# A minibinder interface with a DUF2384 domain-containing protein

The target is a DUF2384 domain-containing protein from Sphingobacteriaceae.

Target sequence: MKSLNYNKPDISNFTIASEPEVLYVSSPKLIEFSVSKFELLSKKLLFSQVEWADILHISDRTLQRYIKDSKPFEGLYAEHLQQLDNMANLAIELFVQPEKVKNWLTSSKQVLQHTLNFASLKSFWGVKLISNELGRMAYGVYI

Starting binder sequence: SIKRLRAEANGYRFEAYYDPEKKRVFMRMLDKDGNVVNAWAQPIEDPDESMKDLLKLFIELSLAQ

This is the structural model for those sequences.
């Protein structure tokens, strides 16, 4: 069985660059995450609209527009939401009550060398580490 | 307004370019020899609000093989 690599990448040297023009190869077709699925997810993870916008790296107004217009989330947004939904299902299995899920997700937790909290939900790496910890608590050896 | 970003991670280079006509950010991953080894075209509402974080997500997805 092949597991995902969840070592945190060392992202460095963000810079704003002026042109030159760059030709990009088209990516594969984007996956989608519907507003209906987002509404179901929001019943499992009881975050406010402002908190959800923060997690998704968009403004509250942008998120509101997606919901109002029933505009599906696409690509990286959809992938992020899908990983959050998978995490949420594990969390509900463990804690049962969505209020307890939110309290645990937002509390500061030490897992190995990492502090996991609300901000961890904003990255694939953070969501993966939380999901692994939830899985250990529910089904595996806990240390 | 942000139009292009660069980043490095795990020995790879990453680039993002916003096309205002298409309202998409185009992202690519380059190896040490300059070969494009991954690419992504992402719809985006506002590059100033989201482009840096979208590039971070692309980097994480690309390296999570």
């Amino acid at each position: 069985m092949k597991s995902l690599n969840y070592n945190k990448p060392d992202i460095s040297n963000f810079t704003i660059a002026s042109e030159p023009e760059v030709l990009y190869v088209s990516s594969p077709k984007l996956i989608e995450f519907s507003v209906s699925k987002f509404e179901l997810l929001s019943k499992k993870l009881l975050f406010s609209q402002v908190e959800w916008a923060d997690i998704l790296h968009i403004s509250d107004r942008t998120l509101q527009r997606y919901i109002k217009d029933s505009k599906p989330f696409e690509g990286l947004y959809a992938e992020h939401l899908q990983q959050l939904d998978n995490m949420a299902n594990l969390a509900i299995e463990l804690f049962v009550q969505p209020e307890k899920v939110k309290n645990w997700l937002t509390s500061s937790k030490q897992v190995l060398q990492h502090t996991l909290n609300f901000a961890s939900l904003k990255s694939f790496w953070g969501v993966k580490l939380i999901s692994n910890e939830l899985g250990r608590m529910a089904y595996g050896v806990y240390i | 307004s942000i139009k292009r970003l660069r980043a490095e991670a795990n020995g790879y280079r990453f680039e993002a370019y916003y096309d205002p006509e298409k309202k998409r950010v185009f992202m690519r991953m380059l190896d040490k020899d300059g070969n494009v080894v991954n690419a992504w075209a992402q719809p985006i509402e506002d590059p100033d609000e989201s482009m840096k974080d979208l590039l971070k997500l692309f980097i994480e997805l690309s390296l999570a093989q």

Every structure and outcome described here is a model's prediction, and none comes from an experiment.

## The first strand and its surroundings

R4E+N10Q in the binder is predicted to weaken binding greatly relative to the starting design, which remains the incumbent. Position 4, on the first strand, keeps its backbone hydrogen bond with target A17 and adds contact with target P20, while loop position 10 still only grazes target P9 and D10. Contacts are reshuffled elsewhere, with binder W40 leaving target L30 and binder E60 losing its bond to target W125. The charge reversal near target E19 may be responsible, but the two changes cannot be separated.

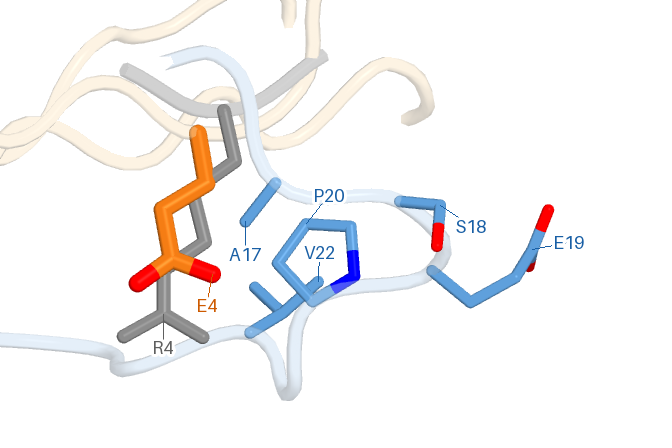
R4E beside target A17, E19 and P20, with the old side chain in gray, the new one in orange and target residues in blue. Dashes in these pictures mark polar contacts in a single prediction; only those that persist from model to model count as bonds in the text.

Against the incumbent, the A9N+Q42V mutant loses heavily on predicted affinity. Binder A9 ordinarily rests against target I11, and binder Q42, on the fourth strand, hydrogen-bonds to the backbone of target E74 and L76. The mutant cannot be placed reliably on the target. A valine side chain cannot form those bonds, which is a plausible cause, although A9N may contribute.

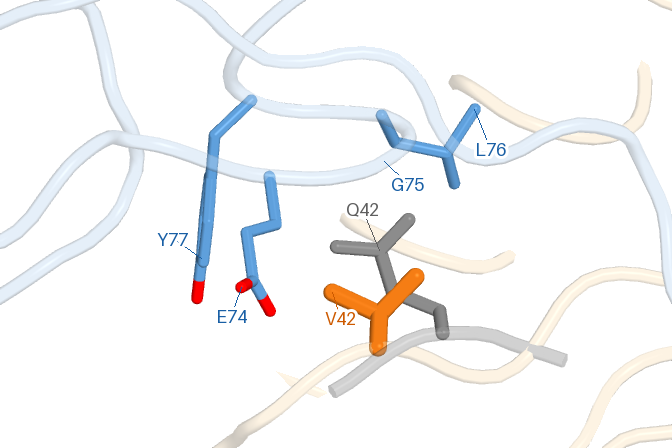
Q42V with target E74, G75, L76 and Y77.

For the A9R mutant, computed affinity stays about level, and the incumbent is retained. Arginine gives up alanine's contact with target I11 and finds no lasting partner. The binder also moves, losing its backbone pairing with target T15 and A17 and its contact with target I16. That this costs so little suggests that the exact pairing of the first strand is dispensable.

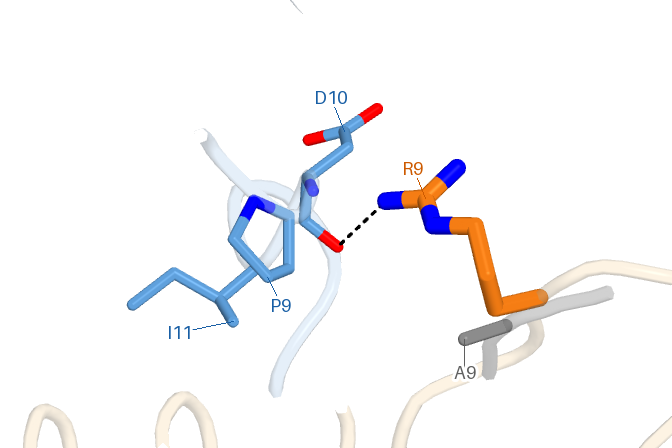
A9R with target P9, D10 and I11.

R6E registers as a loss in predicted binding. Like arginine, the glutamate pairs with the backbone of target T15 and lies against target A17. Further along the strand, however, binder E8 loses its bonds to target S12 and N13, and binder A9 leaves target I11. Since A9R sheds similar contacts without penalty, the reversed charge may matter more than the loosened strand.

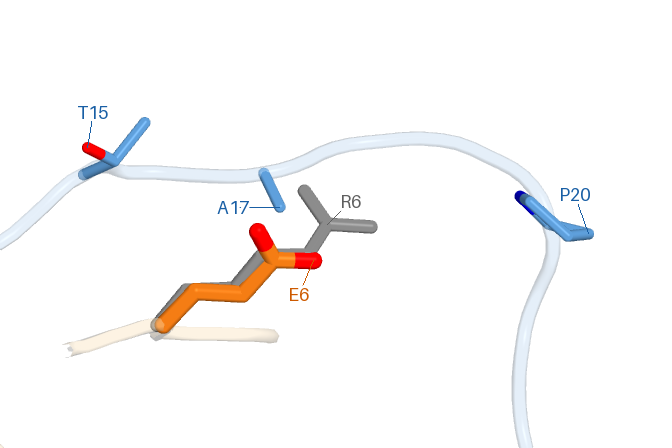
R6E with target T15, A17 and P20.

## The fourth strand and the adjoining loop

The verdict on E45N is sharply reduced binding in the model. In the incumbent, this loop glutamate lies against target T62 and Y66 and forms salt bridges with target R65 and K71. With asparagine, no dependable bound arrangement emerges. A shorter, neutral amide cannot form salt bridges, so the basic patch on the target probably needs the charge or reach of glutamate, or both.

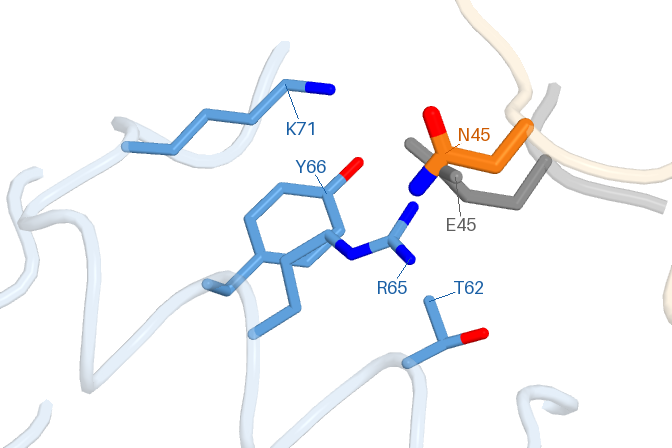
E45N with target T62, R65, Y66 and K71.

By the model's reckoning, the A41I+I44Y mutant is a much weaker binder than the incumbent. Isoleucine 41 reaches target P28, where alanine only skims target S27 and L30, and tyrosine 44 loses the original faint contact with target Y77. Some new contacts form elsewhere, but binder W40 and P43 both leave target L30. The added bulk may unseat the fourth strand, though neither change is tested alone.

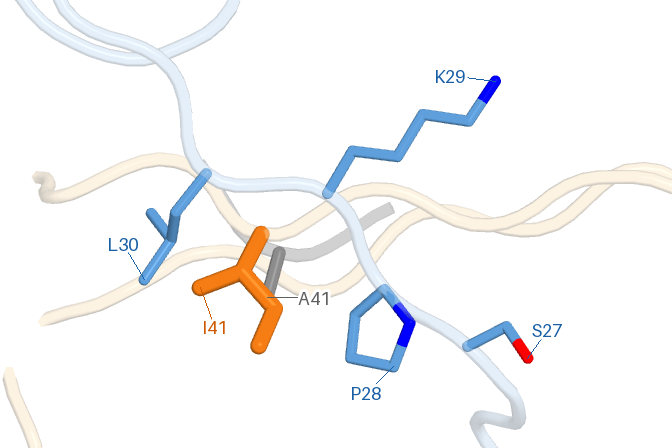
A41I with target S27, P28, K29 and L30.

## The helix and the first strand

L61R in the binder is predicted to strengthen binding, and this mutant becomes the incumbent. Leucine at this position, near the end of the helix, contacts only target F124. Arginine preserves that contact and also reaches target E79 to form a salt bridge. Its long aliphatic stem appears to stand in for leucine while its charged tip gains a partner, evidently outweighing the loss of a hydrogen bond between binder D53 and target H57.

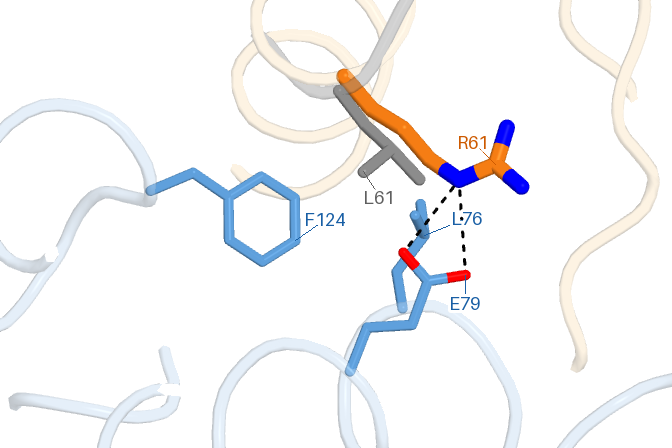
L61R with target L76, E79 and F124.

Against the new incumbent, the R4E+R6K mutant loses by a wide margin on modelled affinity. In the incumbent, binder R4 and R6 pair with the backbone of target A17 and T15, and both engage target E19, through a hydrogen bond and a salt bridge respectively. The mutant sits differently, and the replacements retain only packing against target A17. Repulsion between binder E4 and target E19 or E21 is a reasonable inference, but R6K may share the blame.

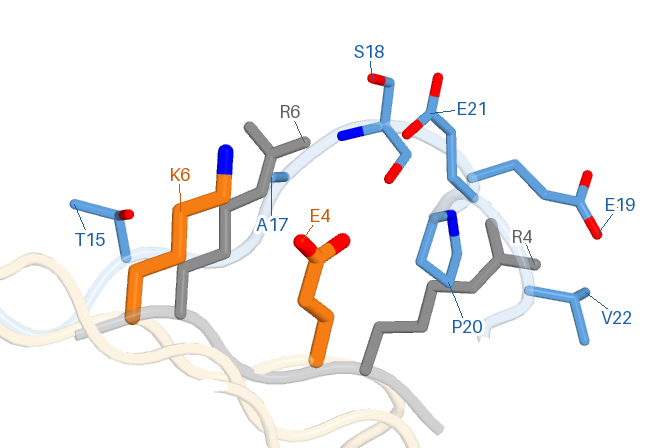
R4E+R6K with target T15, A17, E19 and E21.

For the E60H mutant, expected affinity falls steeply. Binder E60 lies against target S123 and F124 and hydrogen-bonds to the backbone of target F124 and W125. Histidine merely brushes target S123 and W125, and the binder is displaced. A carboxylate is well suited to accepting bonds from neighbouring backbone amides, an arrangement that an imidazole ring probably cannot reproduce.

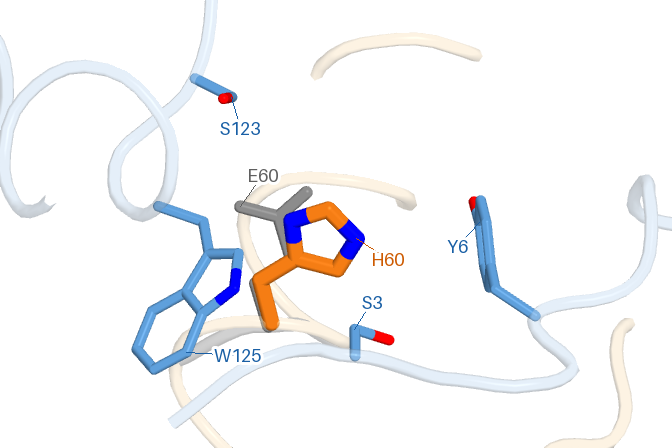
E60H with target S3, Y6, S123 and W125, the old binder overlaid on the new pose.

S50I comes out as a large predicted loss. The serine hydrogen-bonds to the backbone of target H57 and to target Y77, whereas the mutant yields no trustworthy complex. Isoleucine removes the hydroxyl and introduces a branched hydrocarbon, so it likely both forfeits the bonds and crowds a close approach of the helix.

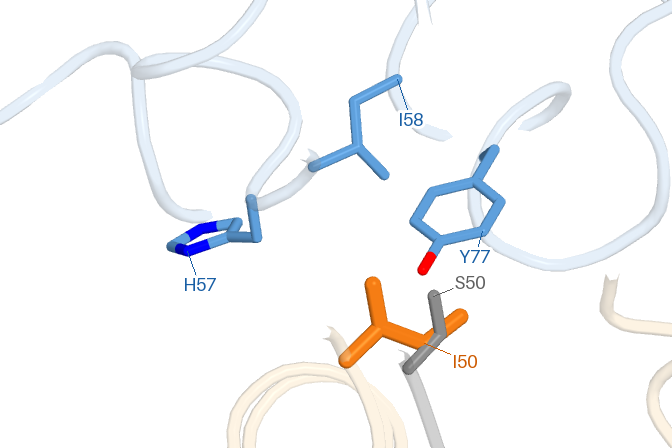
S50I with target H57, I58 and Y77.

The computed verdict on M27A+L54Y is greatly reduced binding. Binder M27, on the third strand, makes only glancing contact with target L76, while binder L54, on the helix, nestles against target L76 and Y77. The model cannot settle on a placement for the mutant. Either a cavity left by alanine or crowding by tyrosine could account for this.

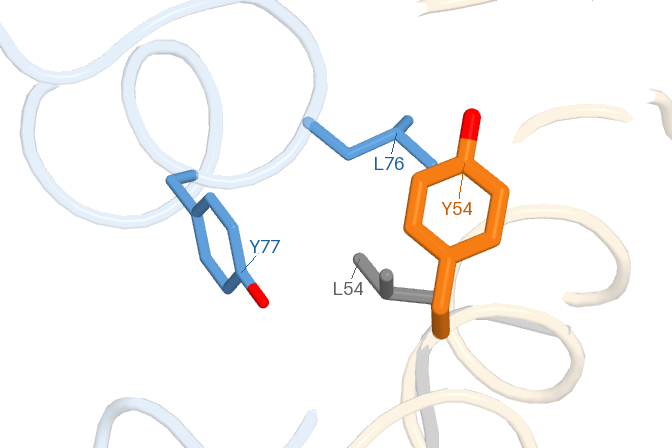
L54Y with target L76 and Y77, the mutant overlaid on the earlier design's pose.

As modelled, the R4K mutant is about as good a binder as the incumbent, and the change is not carried forward. Lysine keeps the backbone pairing with target A17 and trades the hydrogen bond to target E19 for a salt bridge with target E21. Binder A39 also gains contact with target V25. Either basic residue seems to suit this acidic stretch, consistent with the poor showing of both mutants containing R4E.

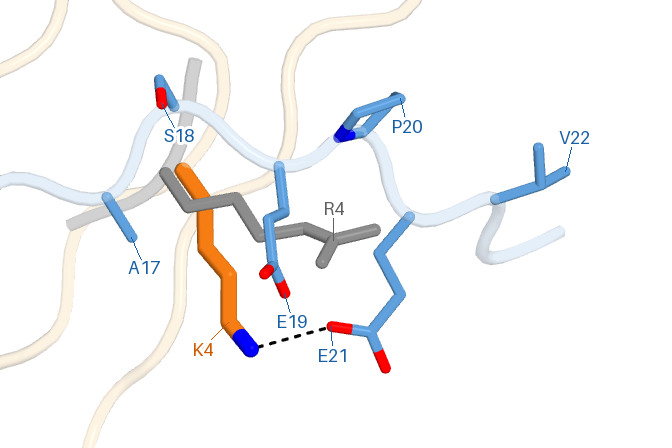
R4K with target A17, E19 and E21.

L54Y alone is predicted to weaken binding severely. Leucine's fit against target L76 and Y77 again gives way to a complex that cannot be modelled with confidence. This change is thus sufficient for a loss like that of M27A+L54Y, although the effect of M27A remains unknown. The site probably lacks room for a rigid ring with a polar tip.

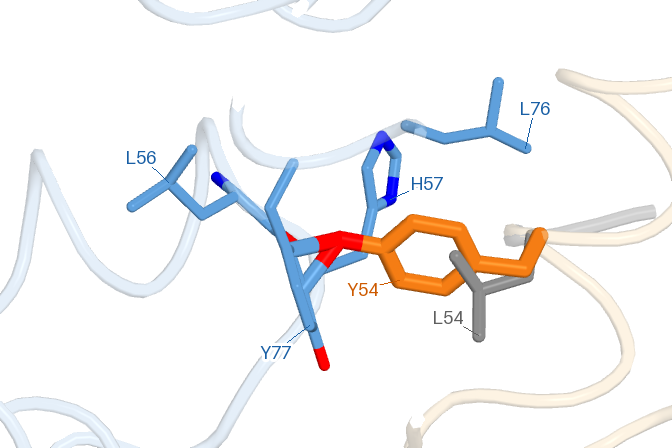
L54Y with target L56, H57, L76 and Y77.

## The rim of the interface

Against the incumbent, the E15V+V36P mutant wins on predicted affinity, and both changes are carried forward with L61R. Position 15, on the second strand, loses a marginal contact with target Y24, while loop position 36 gains an equally marginal one with target V25. Binder L57 now also meets target L76. These contacts explain little. Valine favors strands and proline stiffens loops, so the benefit may lie in the binder's own fold, but it cannot be assigned to either change.

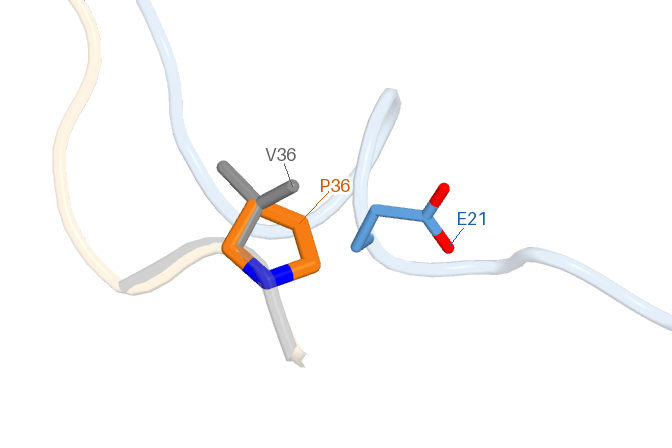
V36P with target E21, the old binder overlaid on the new pose.

For the N38Y mutant, modelled affinity falls relative to this incumbent. The asparagine, on the fourth strand, just reaches target V25, and tyrosine holds no consistent contact. Binder W40 loses target P28, and binder L57 loses target L76. The effect therefore looks indirect, with the large ring perhaps disturbing how the strand sits.

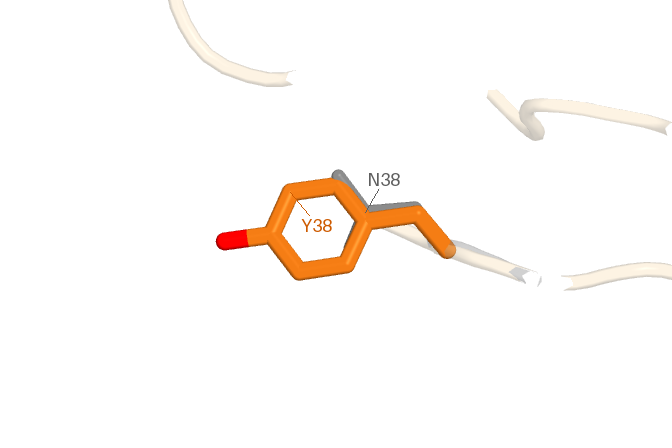
N38Y with the old binder overlaid on the new pose and no target residue near enough to be drawn.

## The fourth strand and the helix

I44L+E60H is computed to be a heavy loss. Leucine 44 remains as peripheral to target Y77 as isoleucine is. Histidine 60 touches target P9, I11, S123 and F124 but lacks glutamate's backbone hydrogen bonds. Despite some gains elsewhere, binder Q42 loses its bond to target E74, and binder P43 and E45 part from target E74 and T62 respectively. Given its earlier effect alone, E60H is the likelier cause.

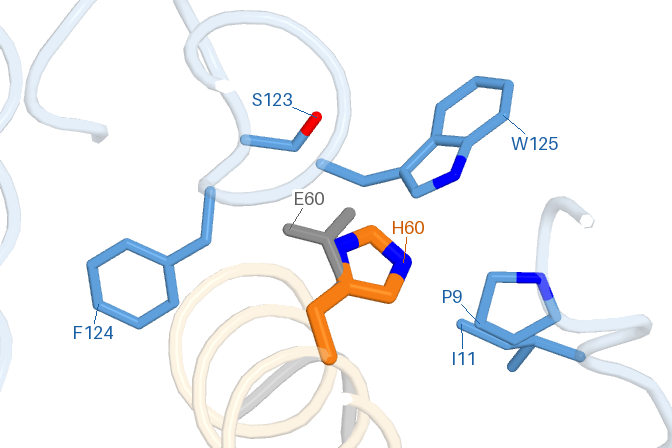
E60H with target P9, I11, S123, F124 and W125, the old binder overlaid on the new pose.

The verdict on P43Q+E60N is much reduced binding in the prediction. Binder P43 ordinarily sits against target L30 and E74, and binder E60 bonds to target F124 and W125, but the mutant has no credible docking. Glutamine lacks proline's compact ring, and asparagine lacks glutamate's length and charge, so either change could be at fault.

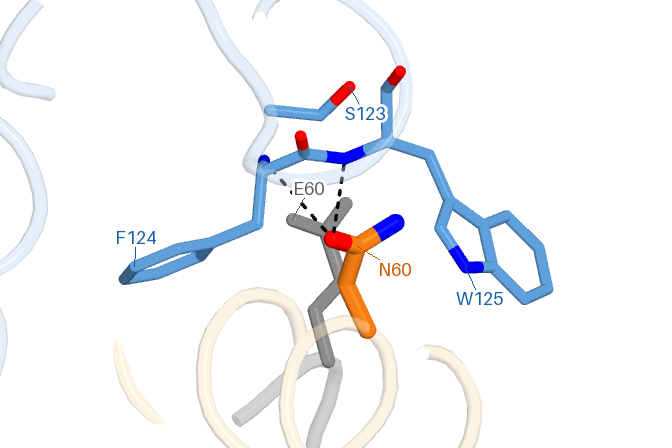
E60N with target S123, F124 and W125.

By the model's estimate, the Q42E mutant is a far weaker binder than the incumbent. Glutamine lies over target G75 and L76 and bonds to the backbone of target E74 and L76, while glutamate leaves the binder's position unresolved. The two are nearly identical in shape, but a carboxylate cannot donate a hydrogen bond and is costly to bury. A need for the neutral amide would also fit the result for A9N+Q42V.

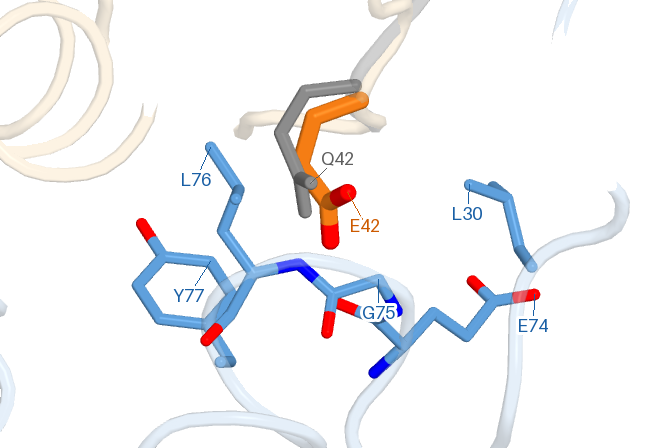
Q42E with target L30, E74, G75 and L76, the mutant overlaid on the earlier design's pose.

D53T+E60W in the binder is expected to weaken binding greatly. Threonine 53 still touches target H57 but loses aspartate's hydrogen bond. Tryptophan 60 spreads over target K8, P9, S123 and W125 without the backbone bonds. Binder Q42 gains contact with target L30 as binder P43 loses it, and binder E45 leaves target T62 and Y66. The changes are not separated, but extra packing at position 60 again seems a poor substitute for hydrogen bonding.

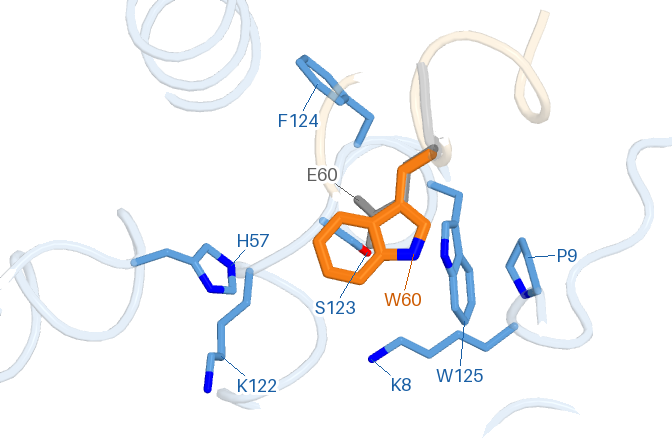
E60W with target K8, P9, S123, F124 and W125, the old binder overlaid on the new pose.

## The interface as a whole

The best design carries E15V+V36P+L61R. It is predicted to bind far better than the starting design, and its interface is modelled with confidence.

Final binder sequence: SIKRLRAEANGYRFVAYYDPEKKRVFMRMLDKDGNPVNAWAQPIEDPDESMKDLLKLFIERSLAQ

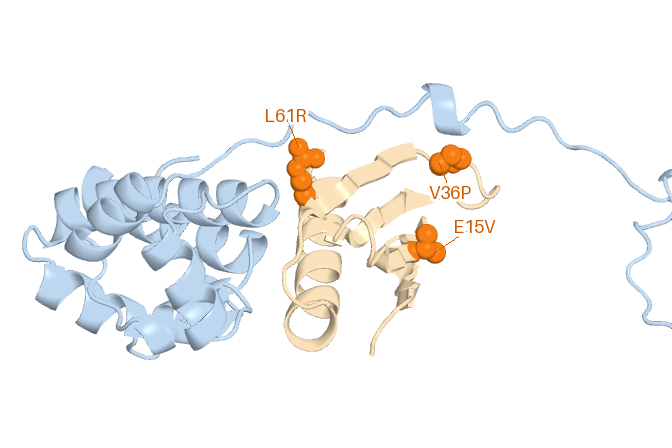
The whole final complex, with the target in pale blue, the binder in pale orange and the side chains that differ from the start as orange spheres.

The predictions favor a binder that engages this target through its fourth strand, the following loop and its helix. The nonpolar contacts come from binder W40, P43, L54 and L57, which together cover target P28, L30, the stretch from E74 to Y77, and F124. Of these positions, only 54 is changed in isolation, and it favors leucine strongly over tyrosine.

Among the polar positions, the predictions favor a neutral amide at binder 42 for the backbone of target E74 and L76, and glutamate at 45 for target R65 and K71. They also favor a small hydroxyl at 50 for target H57 and Y77, glutamate at 60 for the backbone of target F124 and W125, and arginine at 61 to span target F124 and E79. Binder E49 bonds to target S59 and T62, and binder D53 to target H57, though their individual worth is untested.

The first strand contributes no firm contacts to the final interface, yet the predictions favor keeping binder positions 4 and 6 basic, and they favor valine 15 and proline 36 as a pair. They argue against acidic residues at 4, 6 and 42, against added bulk at 38, 50, 54 or jointly at 41 and 44, and against exchanging a well-placed hydrogen bond or salt bridge for a larger area of contact.